The binder covered a surface of helices, strands and loops on a bacterial helix-turn-helix domain protein, where small side chains and an accessible tryptophan lay among charged residues.

Target sequence: MTAADDHLNALFKALGDSTRRRIIDELSRRSRQSLFEIHTRVLQEYGVDLTRQAFSRHLSALEAAGVLVVEWQGTTKLHSLNTKPLVELRSGWLSKFGENE

Starting nanobody sequence: EVQLVESGGGLVQPGGSLRLSCAASGFTFIDYLMSWVRQAPGKGLEWIGRIALYDNTNYNPSLESLVTISRDNSKNTLYLQMNSLRAEDTATYYCARDDGYYDESPYGGLDYWGQGTTVTVSS

Here is the predicted structure of the unmutated complex.
């Protein structure tokens, strides 16, 4: 399995969950958010009612797949979207579909 | 099962460079964040940084200029490159698997640790 296949497989695995896609949507609207802010907004917008621990595991899965970047501000972990994997999917494998339109 | 084995430690002169390796086995390497931590003799643990896919790294700000973390997913290997080393960088260096779950500390998600490799910086 090549490195490009590994990245693509990791991305699809990360995107294969509706909660994680909703997290991505929220972070596309606002960067540098704490777990609390993301959790609250995703609950309010989409009705995702998870414990903080369960929600945190979704954030770490996105981070591991390279879809999030994080920074620490004191003891607060701030999350932002890394669009590079998504742009690479859109401009790479997906780009050949619909190119006659 | 899960195994992490560090290597590449040793004696290096001040101002020198060293690259440490961590061979991982027993889990799907690309599914996890990976971290480096060090412990100087008689001191507490100091988190160095971690890496995700796409070379997304997050470093301890006090060490950011000293270190570079990389990974080779085809070899299930994590690396720590250290430059411009000083005597205070003398420590045992550990790699750890990071599941990212923590409230207040980068240590809270470190579930499996290697045995460590010792780096000594002295003339």
């Amino acid at each position: 399995m090549t490195a490009a296949d590994d990245h693509l497989n990791a991305l699809f695995k990360a995107l294969g969950d509706s909660t994680r896609r909703r997290i991505i949507d929220e972070l596309s609207r606002r960067s540098r958010q704490s777990l609390f802010e993301i959790h609250t907004r995703v609950l309010q917008e989409y009705g995702v009612d998870l414990t903080r621990q369960a929600f945190s595991r979704h954030l770490s899965a996105l981070e591991a797949a390279g879809v999030l970047v994080v920074e620490w501000q004191g003891t607060t972990k701030l999350h932002s979207l890394n669009t590079k994997p998504l742009v690479e999917l859109r401009s790479g494998w997906l780009s050949k579909f619909g190119e006659n339109e | 099962e899960v195994q992490l084995v560090e290597s590449g430690g040793g004696l290096v002169q001040p101002g020198g460079s060293l690259r440490l390796s961590c061979a991982a086995s027993g889990f799907t390497f690309i599914d996890y964040l990976m971290s480096w931590v060090r412990q100087a003799p008689g001191k507490g643990l100091e988190w160095i940084g971690r890496i995700a896919l796409y070379d997304n790294t997050n470093y301890n700000p006090s060490l950011e200029s000293l270190v570079t973390i990389s990974r080779d997913n085809s070899k299930n290997t994590l690396y720590l490159q250290m430059n411009s080393l000083r005597a205070e960088d003398t420590a045992t260096y550990y790699c750890a698997r990071d599941d990212g779950y923590y409230d207040e500390s980068p240590y809270g998600g470190l579930d499996y640790w290697g045995q460590g490799t010792t780096v000594t910086v002295s003339s």

Residues are numbered sequentially along each chain, not by an antibody scheme. Nothing was measured in a laboratory: structures and outcomes alike were computed.

Of the nanobody's three binding loops, CDR1 reached target Asp6 and Lys13, CDR2 spread around target Ala64 and the following strand, and CDR3 ran between target Arg52 and Lys77. Each candidate was built on, and compared with, the best design so far, called the parent.

## Candidate 1: three tyrosines

Carrying Y54F, Y101D and Y102D, the binder was predicted to attach less firmly. Its Tyr54 had rested against target His7, Lys84 and Pro85, Tyr101 against target Gln53, and Tyr102 against target Trp72 and Lys77. The candidate could not be placed reliably, leaving the responsible substitution unclear.

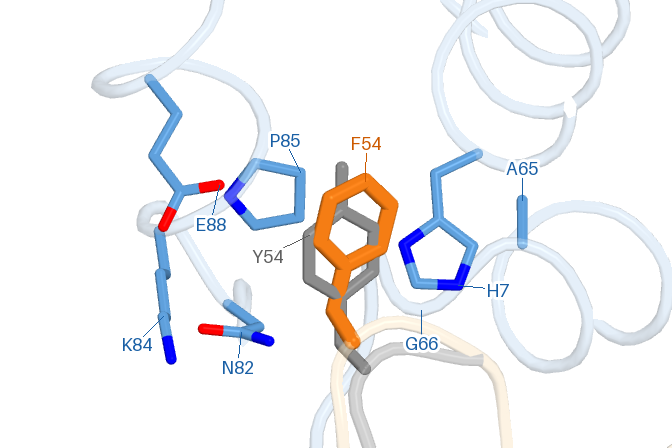
Y54F near target His7, Lys84 and Pro85, with the old side chain gray, the new one orange and target residues blue. Each close-up shows one of several predicted models, with close polar atoms joined by dashes; the description keeps to bonds found in a majority of the models.

## Candidate 2: positions 102 and 107

The predicted binding outcome for Y102D with Y107L was a gain. Binder Tyr102 had hydrogen-bonded to target Lys77; aspartate made a salt bridge instead, while still touching target Trp72. Position 107 had no steady contact before or after. Charge pairing was therefore the likelier explanation, although the substitutions were not separated. Both passed into the new parent.

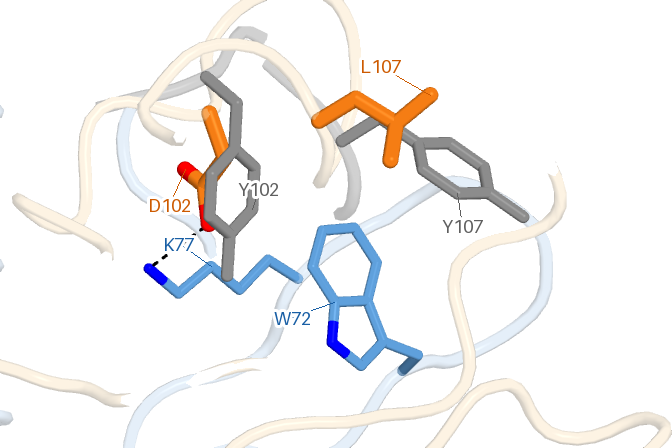
Y102D and Y107L, with target Trp72 and Lys77.

## Candidate 3: all three loops

D31E, Y54T and D99N together were computed to be strongly affinity-reducing, and no dependable pose emerged. Binder Asp31 had paired with target Lys13, whereas Asp99 only grazed target Ser60. Threonine probably could not fill the space left by the Tyr54 ring, though lengthening the acid at 31 may also have mattered.

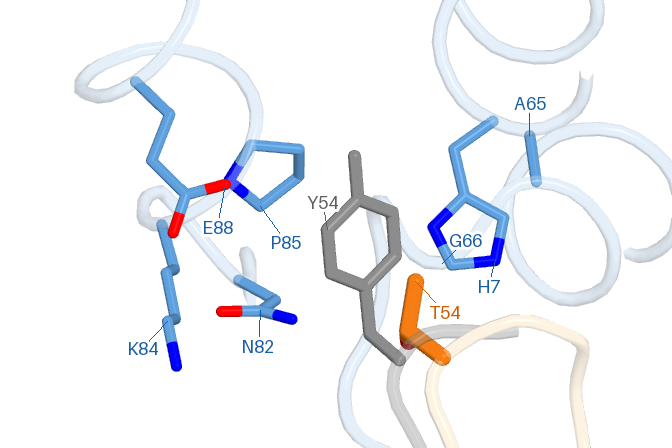
Y54T beside target His7, Lys84 and Pro85.

## Candidate 4: positions 50, 101 and 103

With R50K, Y101T and D103W, the binder was expected to hold less firmly. Its Lys50 preserved the salt bridge to target Glu63, but Thr101 only brushed target Gln53 and Ser56, and Trp103 traded a salt bridge with target Arg52 for contact with target Leu35. Elsewhere, hydrogen bonds appeared to target Val70 and Ser56, while CDR2 lost contacts with target Val69, Trp72 and Lys84. The cost may have been spread across the interface.

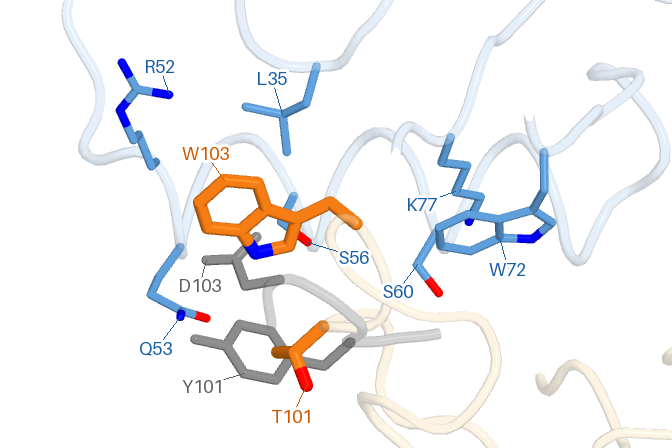
D103W and Y101T among target Leu35, Arg52, Gln53 and Ser56.

## Candidate 5: positions 58 and 101

For N58R with Y101H, the modelled result was a large loss of binding. Binder Asn58 had hydrogen-bonded to target Glu63 and Trp72 and lain against target Val70, while Tyr101 met target Gln53. Arginine may have been too long for the asparagine's niche, but there was no reliable pose to check.

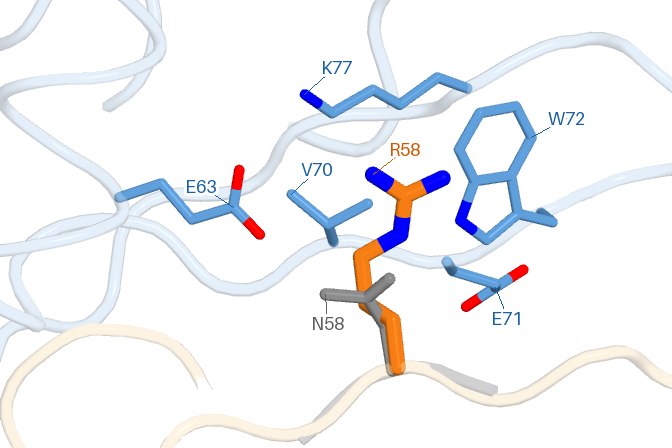
N58R laid onto the parent's pose, near target Glu63, Val70 and Trp72.

## Candidate 6: along CDR2

Y54F, N56V and N58Y were predicted to reduce affinity sharply. Binder Asn56 had hydrogen-bonded to the target backbone at Gly66 and Leu68, which a valine side chain cannot do. Tyrosine at 58 plausibly disturbed the neighbouring hydrogen bonds too, although the new arrangement remained uncertain.

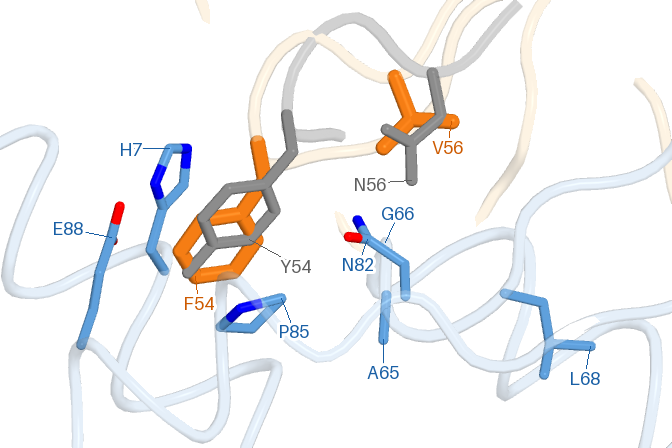
Y54F and N56V, with target His7, Gly66 and Leu68.

## Candidate 7: positions 53, 102 and 103

Bearing L53F, D102E and D103Y, the binder was predicted to attach far less firmly, and found no convincing placement. Its Leu53 had fitted against target His7 and Ala65, with a main-chain hydrogen bond to target Ala64. Phenylalanine may have crowded that close approach. Meanwhile, the acid facing target Lys77 was lengthened and the one facing target Arg52 removed.

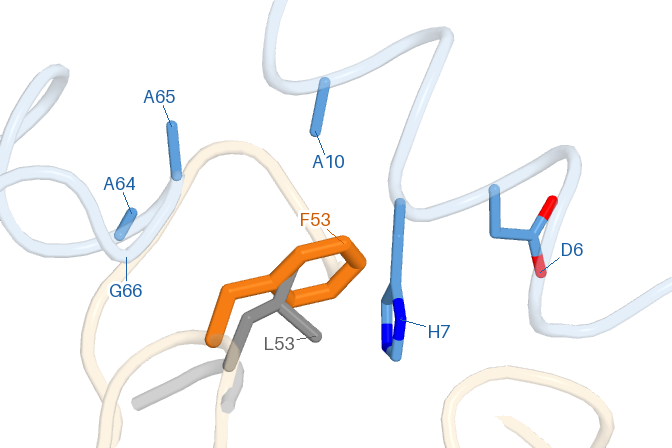
L53F beside target His7, Ala64 and Ala65.

## Candidate 8: positions 54 and 56

Against the parent, Y54T with N56Y gave a large loss in computed binding. The pair removed both the ring lying on target His7, Lys84 and Pro85 and the amide holding the target backbone. The pose was unresolved, but a ring at 56 apparently could not compensate.

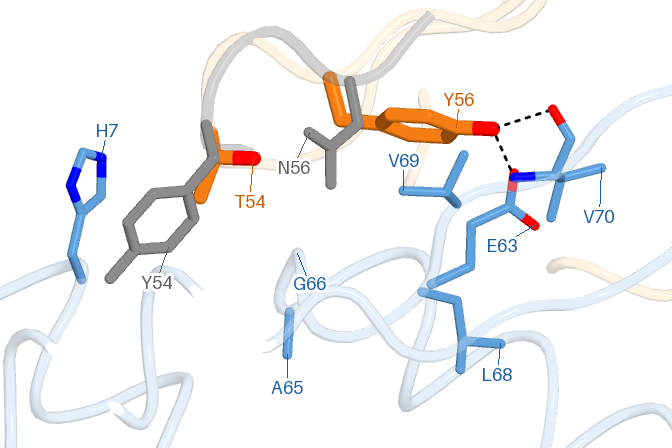
N56Y and Y54T near target His7, Gly66, Leu68 and Val69.

## Candidate 9: positions 52, 56 and 102

The prediction classed A52G, N56D and D102L as strongly affinity-reducing. No trustworthy pose resulted, and each substitution had a plausible cost. Glycine removed the methyl touching target Ala64, aspartate lacked asparagine's hydrogen-bond donor, and leucine could not form a salt bridge with target Lys77.

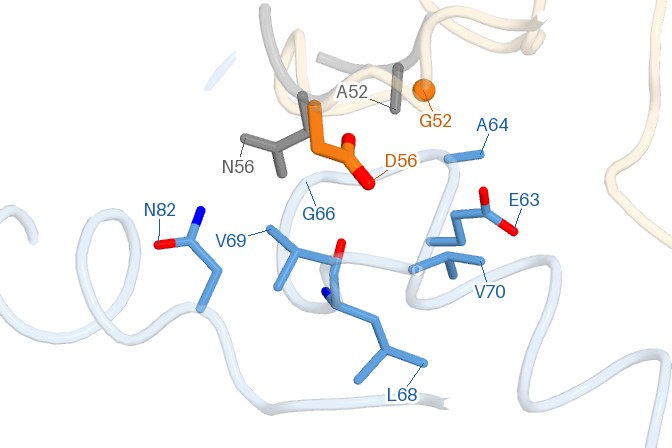
N56D and A52G laid onto the parent's pose, with target Ala64, Gly66 and Leu68.

## Candidate 10: two basic side chains

With D31R and Y59K, the modelled binder held less firmly. Its Arg31 still touched target Lys13, but the salt bridge had become a meeting of positive charges. That repulsion seemed the likelier cause, since position 59 gave up only a glancing contact with target Trp72.

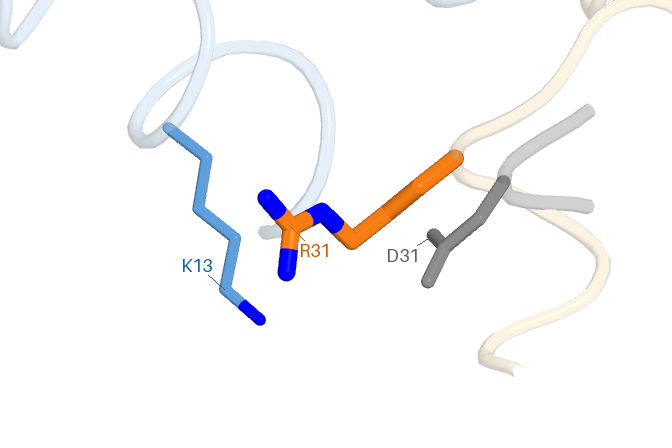
D31R next to target Lys13.

## Candidate 11: positions 54 and 58

The expected binding outcome for Y54F with N58Y was a large loss, without a settled pose. This was candidate 6 with binder Asn56 retained, so N56V had not been needed for a steep drop. Crowding near target Val70 and Trp72 was plausible, but the missing hydroxyl at 54 could also have contributed.

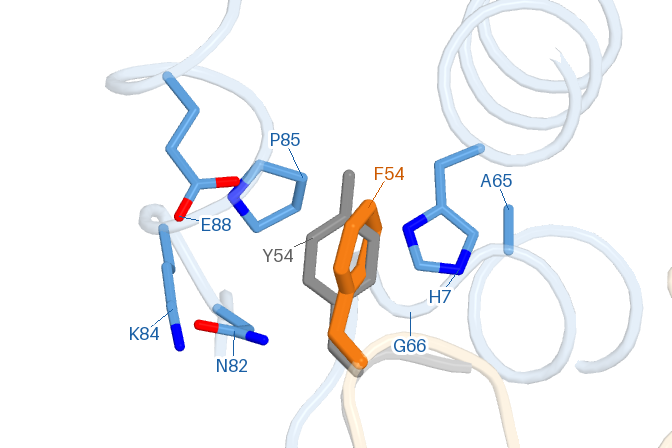
Y54F among target His7, Lys84, Pro85 and Glu88.

## Candidate 12: two histidines

I30H with Y54H was computed to lower affinity greatly. Binder Ile30 had leaned on target Asp6, and Tyr54 on target His7, Lys84 and Pro85. A smaller, more polar ring may have replaced tyrosine poorly, although the new contacts could not be assigned.

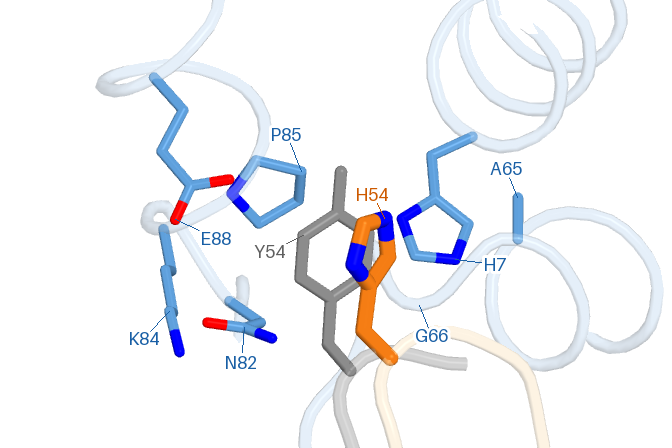
Y54H with target His7, Lys84 and Pro85.

## Candidate 13: positions 30, 101 and 103

Carrying I30V, Y101D and D103W, the binder was predicted to attach more firmly. Its Val30 stayed against target Asp6, Asp101 skimmed target Gln53, Arg57 and Ser60, and Trp103 only grazed target Ser56. The salt bridge to target Arg52 disappeared, as did contact between binder Asp102 and target Trp72. An acid near target Arg57 may have helped, but the contacts did not really explain the gain. This became the parent, retaining all three substitutions.

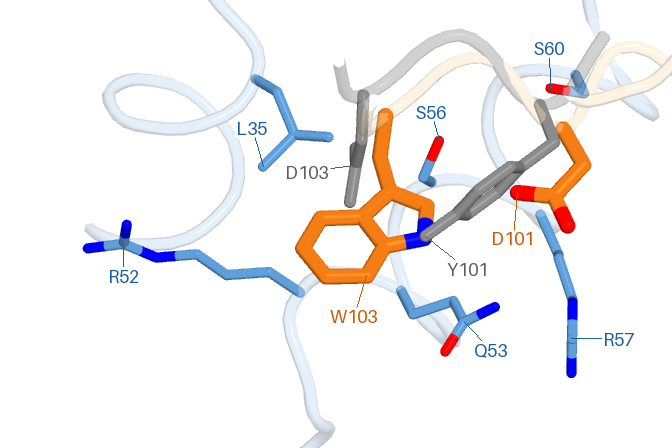
D103W and Y101D near target Arg52, Gln53, Ser56 and Arg57.

## Candidate 14: positions 30 and 103

Relative to the new parent, V30I with W103D was a predicted loss of binding. Binder Ile30 still met target Asp6, and Asp103 recovered its salt bridge with target Arg52, so the contacts again offered no explanation. With Asp101 held constant, Val30 and Trp103 were favored as a pair, though their individual shares remained unknown.

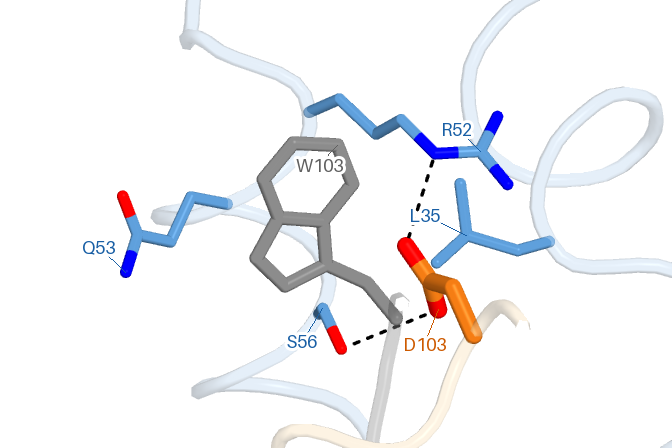
W103D with target Leu35, Arg52, Gln53 and Ser56.

## Candidate 15: adjacent aspartates

D101E with D102I was modelled as strongly affinity-reducing and gave no reliable placement. Binder Asp101 had made only light contacts, whereas Asp102 had paired with target Lys77. Losing that charge pair was the more obvious suspect, though it was not tested alone.

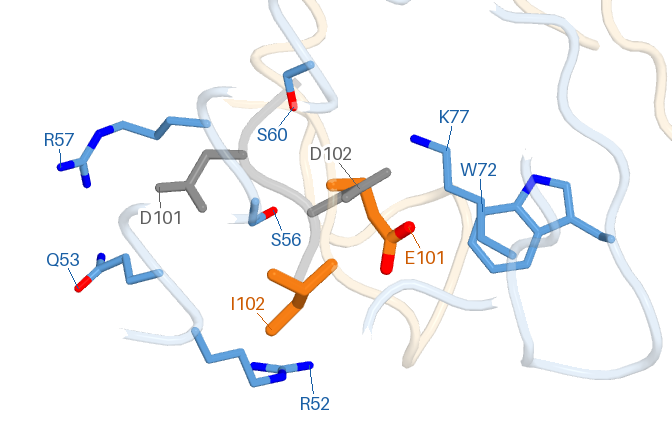
D102I and D101E among target Gln53, Arg57, Trp72 and Lys77.

## Candidate 16: positions 53, 58 and 59

With L53I, N58D and Y59W, the binder was expected to attach far less firmly, and its position became uncertain. Aspartate at 58 would bring negative charge beside target Glu63, formerly a hydrogen-bond partner. Isoleucine also changed the shape presented to target His7 and Ala65, and tryptophan added bulk near target Trp72.

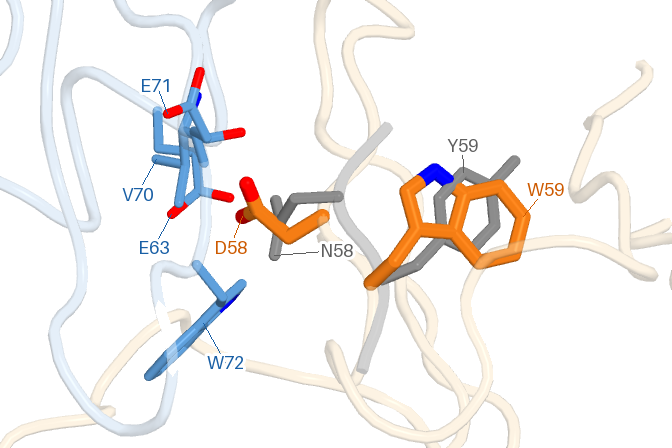
N58D and Y59W laid onto the parent's pose, beside target Glu63, Val70 and Trp72.

## Candidate 17: positions 53 and 100

The computed binding outcome for L53R with G100Y was a large loss. Arginine put a long, charged side chain where leucine had met target His7 and Ala65. Binder Gly100 had hydrogen-bonded through its backbone to target Ser60, perhaps leaving no room for a ring. Without a dependable pose, either explanation remained possible.

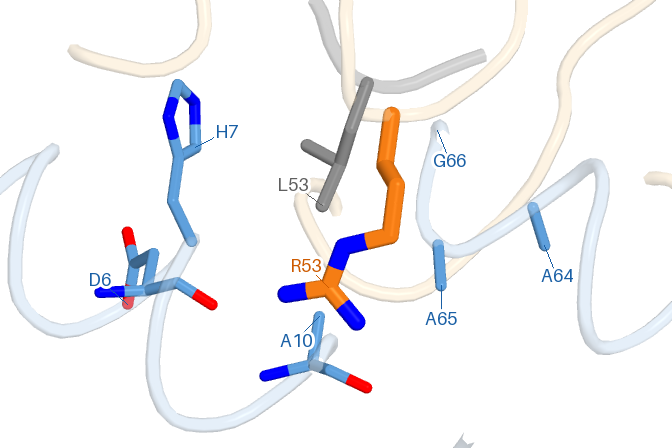
L53R laid onto the parent's pose, near target His7, Ala10 and Ala65.

## Candidate 18: positions 33, 59 and 100

L33F, Y59Q and G100V were predicted to be strongly affinity-reducing, again without a clear pose. Binder Leu33 had lain on target Glu63 and Ala64, and Gly100 against target Ser60. Added bulk at either site could have pushed the binder off that helix, whereas Tyr59 had scarcely reached target Trp72.

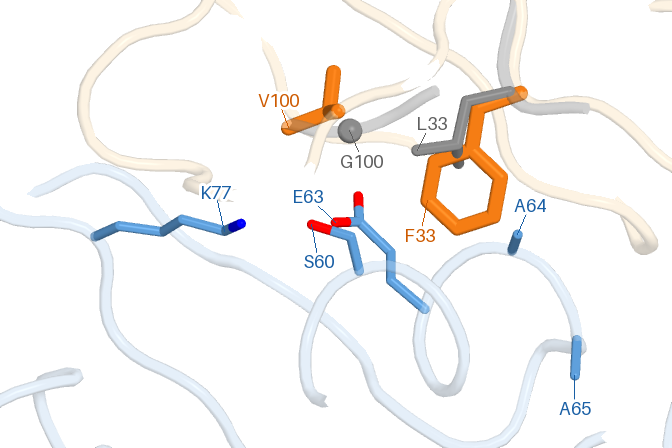
L33F and G100V laid onto the parent's pose, with target Ser60, Glu63 and Ala64.

## The resulting design

Candidate 13 was the best overall, carrying I30V, Y101D, Y102D, D103W and Y107L. Its predicted binding was far better than that of the starting design, with moderate confidence in the modelled interface.

Final sequence: EVQLVESGGGLVQPGGSLRLSCAASGFTFVDYLMSWVRQAPGKGLEWIGRIALYDNTNYNPSLESLVTISRDNSKNTLYLQMNSLRAEDTATYYCARDDGDDWESPLGGLDYWGQGTTVTVSS

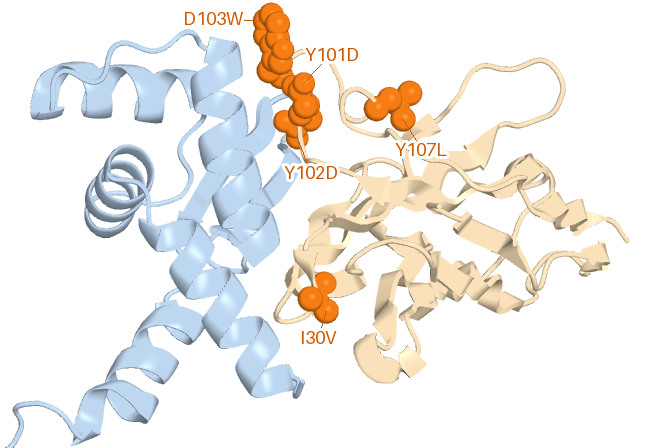
The whole final complex, with the target pale blue, the binder pale orange and side chains that differ from the start as orange spheres.

## What this target asks of a binder

The predictions favored leaving the centre of the interface intact. Binder Leu33, Ala52 and Leu53 supplied aliphatic surfaces around target Ala64 and Ala65. Binder Tyr54 laid its ring against target His7, Gly66, Lys84 and Pro85, and in the final model hydrogen-bonded to target His7 and Glu88. Small amides suited binder positions 56 and 58, the first holding the target backbone and the second target Glu63 and Trp72. That tryptophan also met the nanobody's framework at Trp47 and Pro61.

Around this centre, the favored designs paired binder Asp31 with target Lys13, binder Arg50 with target Glu63, and binder Asp102 with target Lys77, while keeping Gly100 close to target Ser60. Binder positions 30, 101, 103 and 107 had room for change, and the salt bridge to target Arg52 was dispensable.

Because substitutions always came in groups, individual preferences remained inferences. Taken together, the predictions argued against positive charge at binder position 31, loss of the acid at 102, extra bulk at 33, 53 or 100, and replacement of Tyr54, Asn56 or Asn58.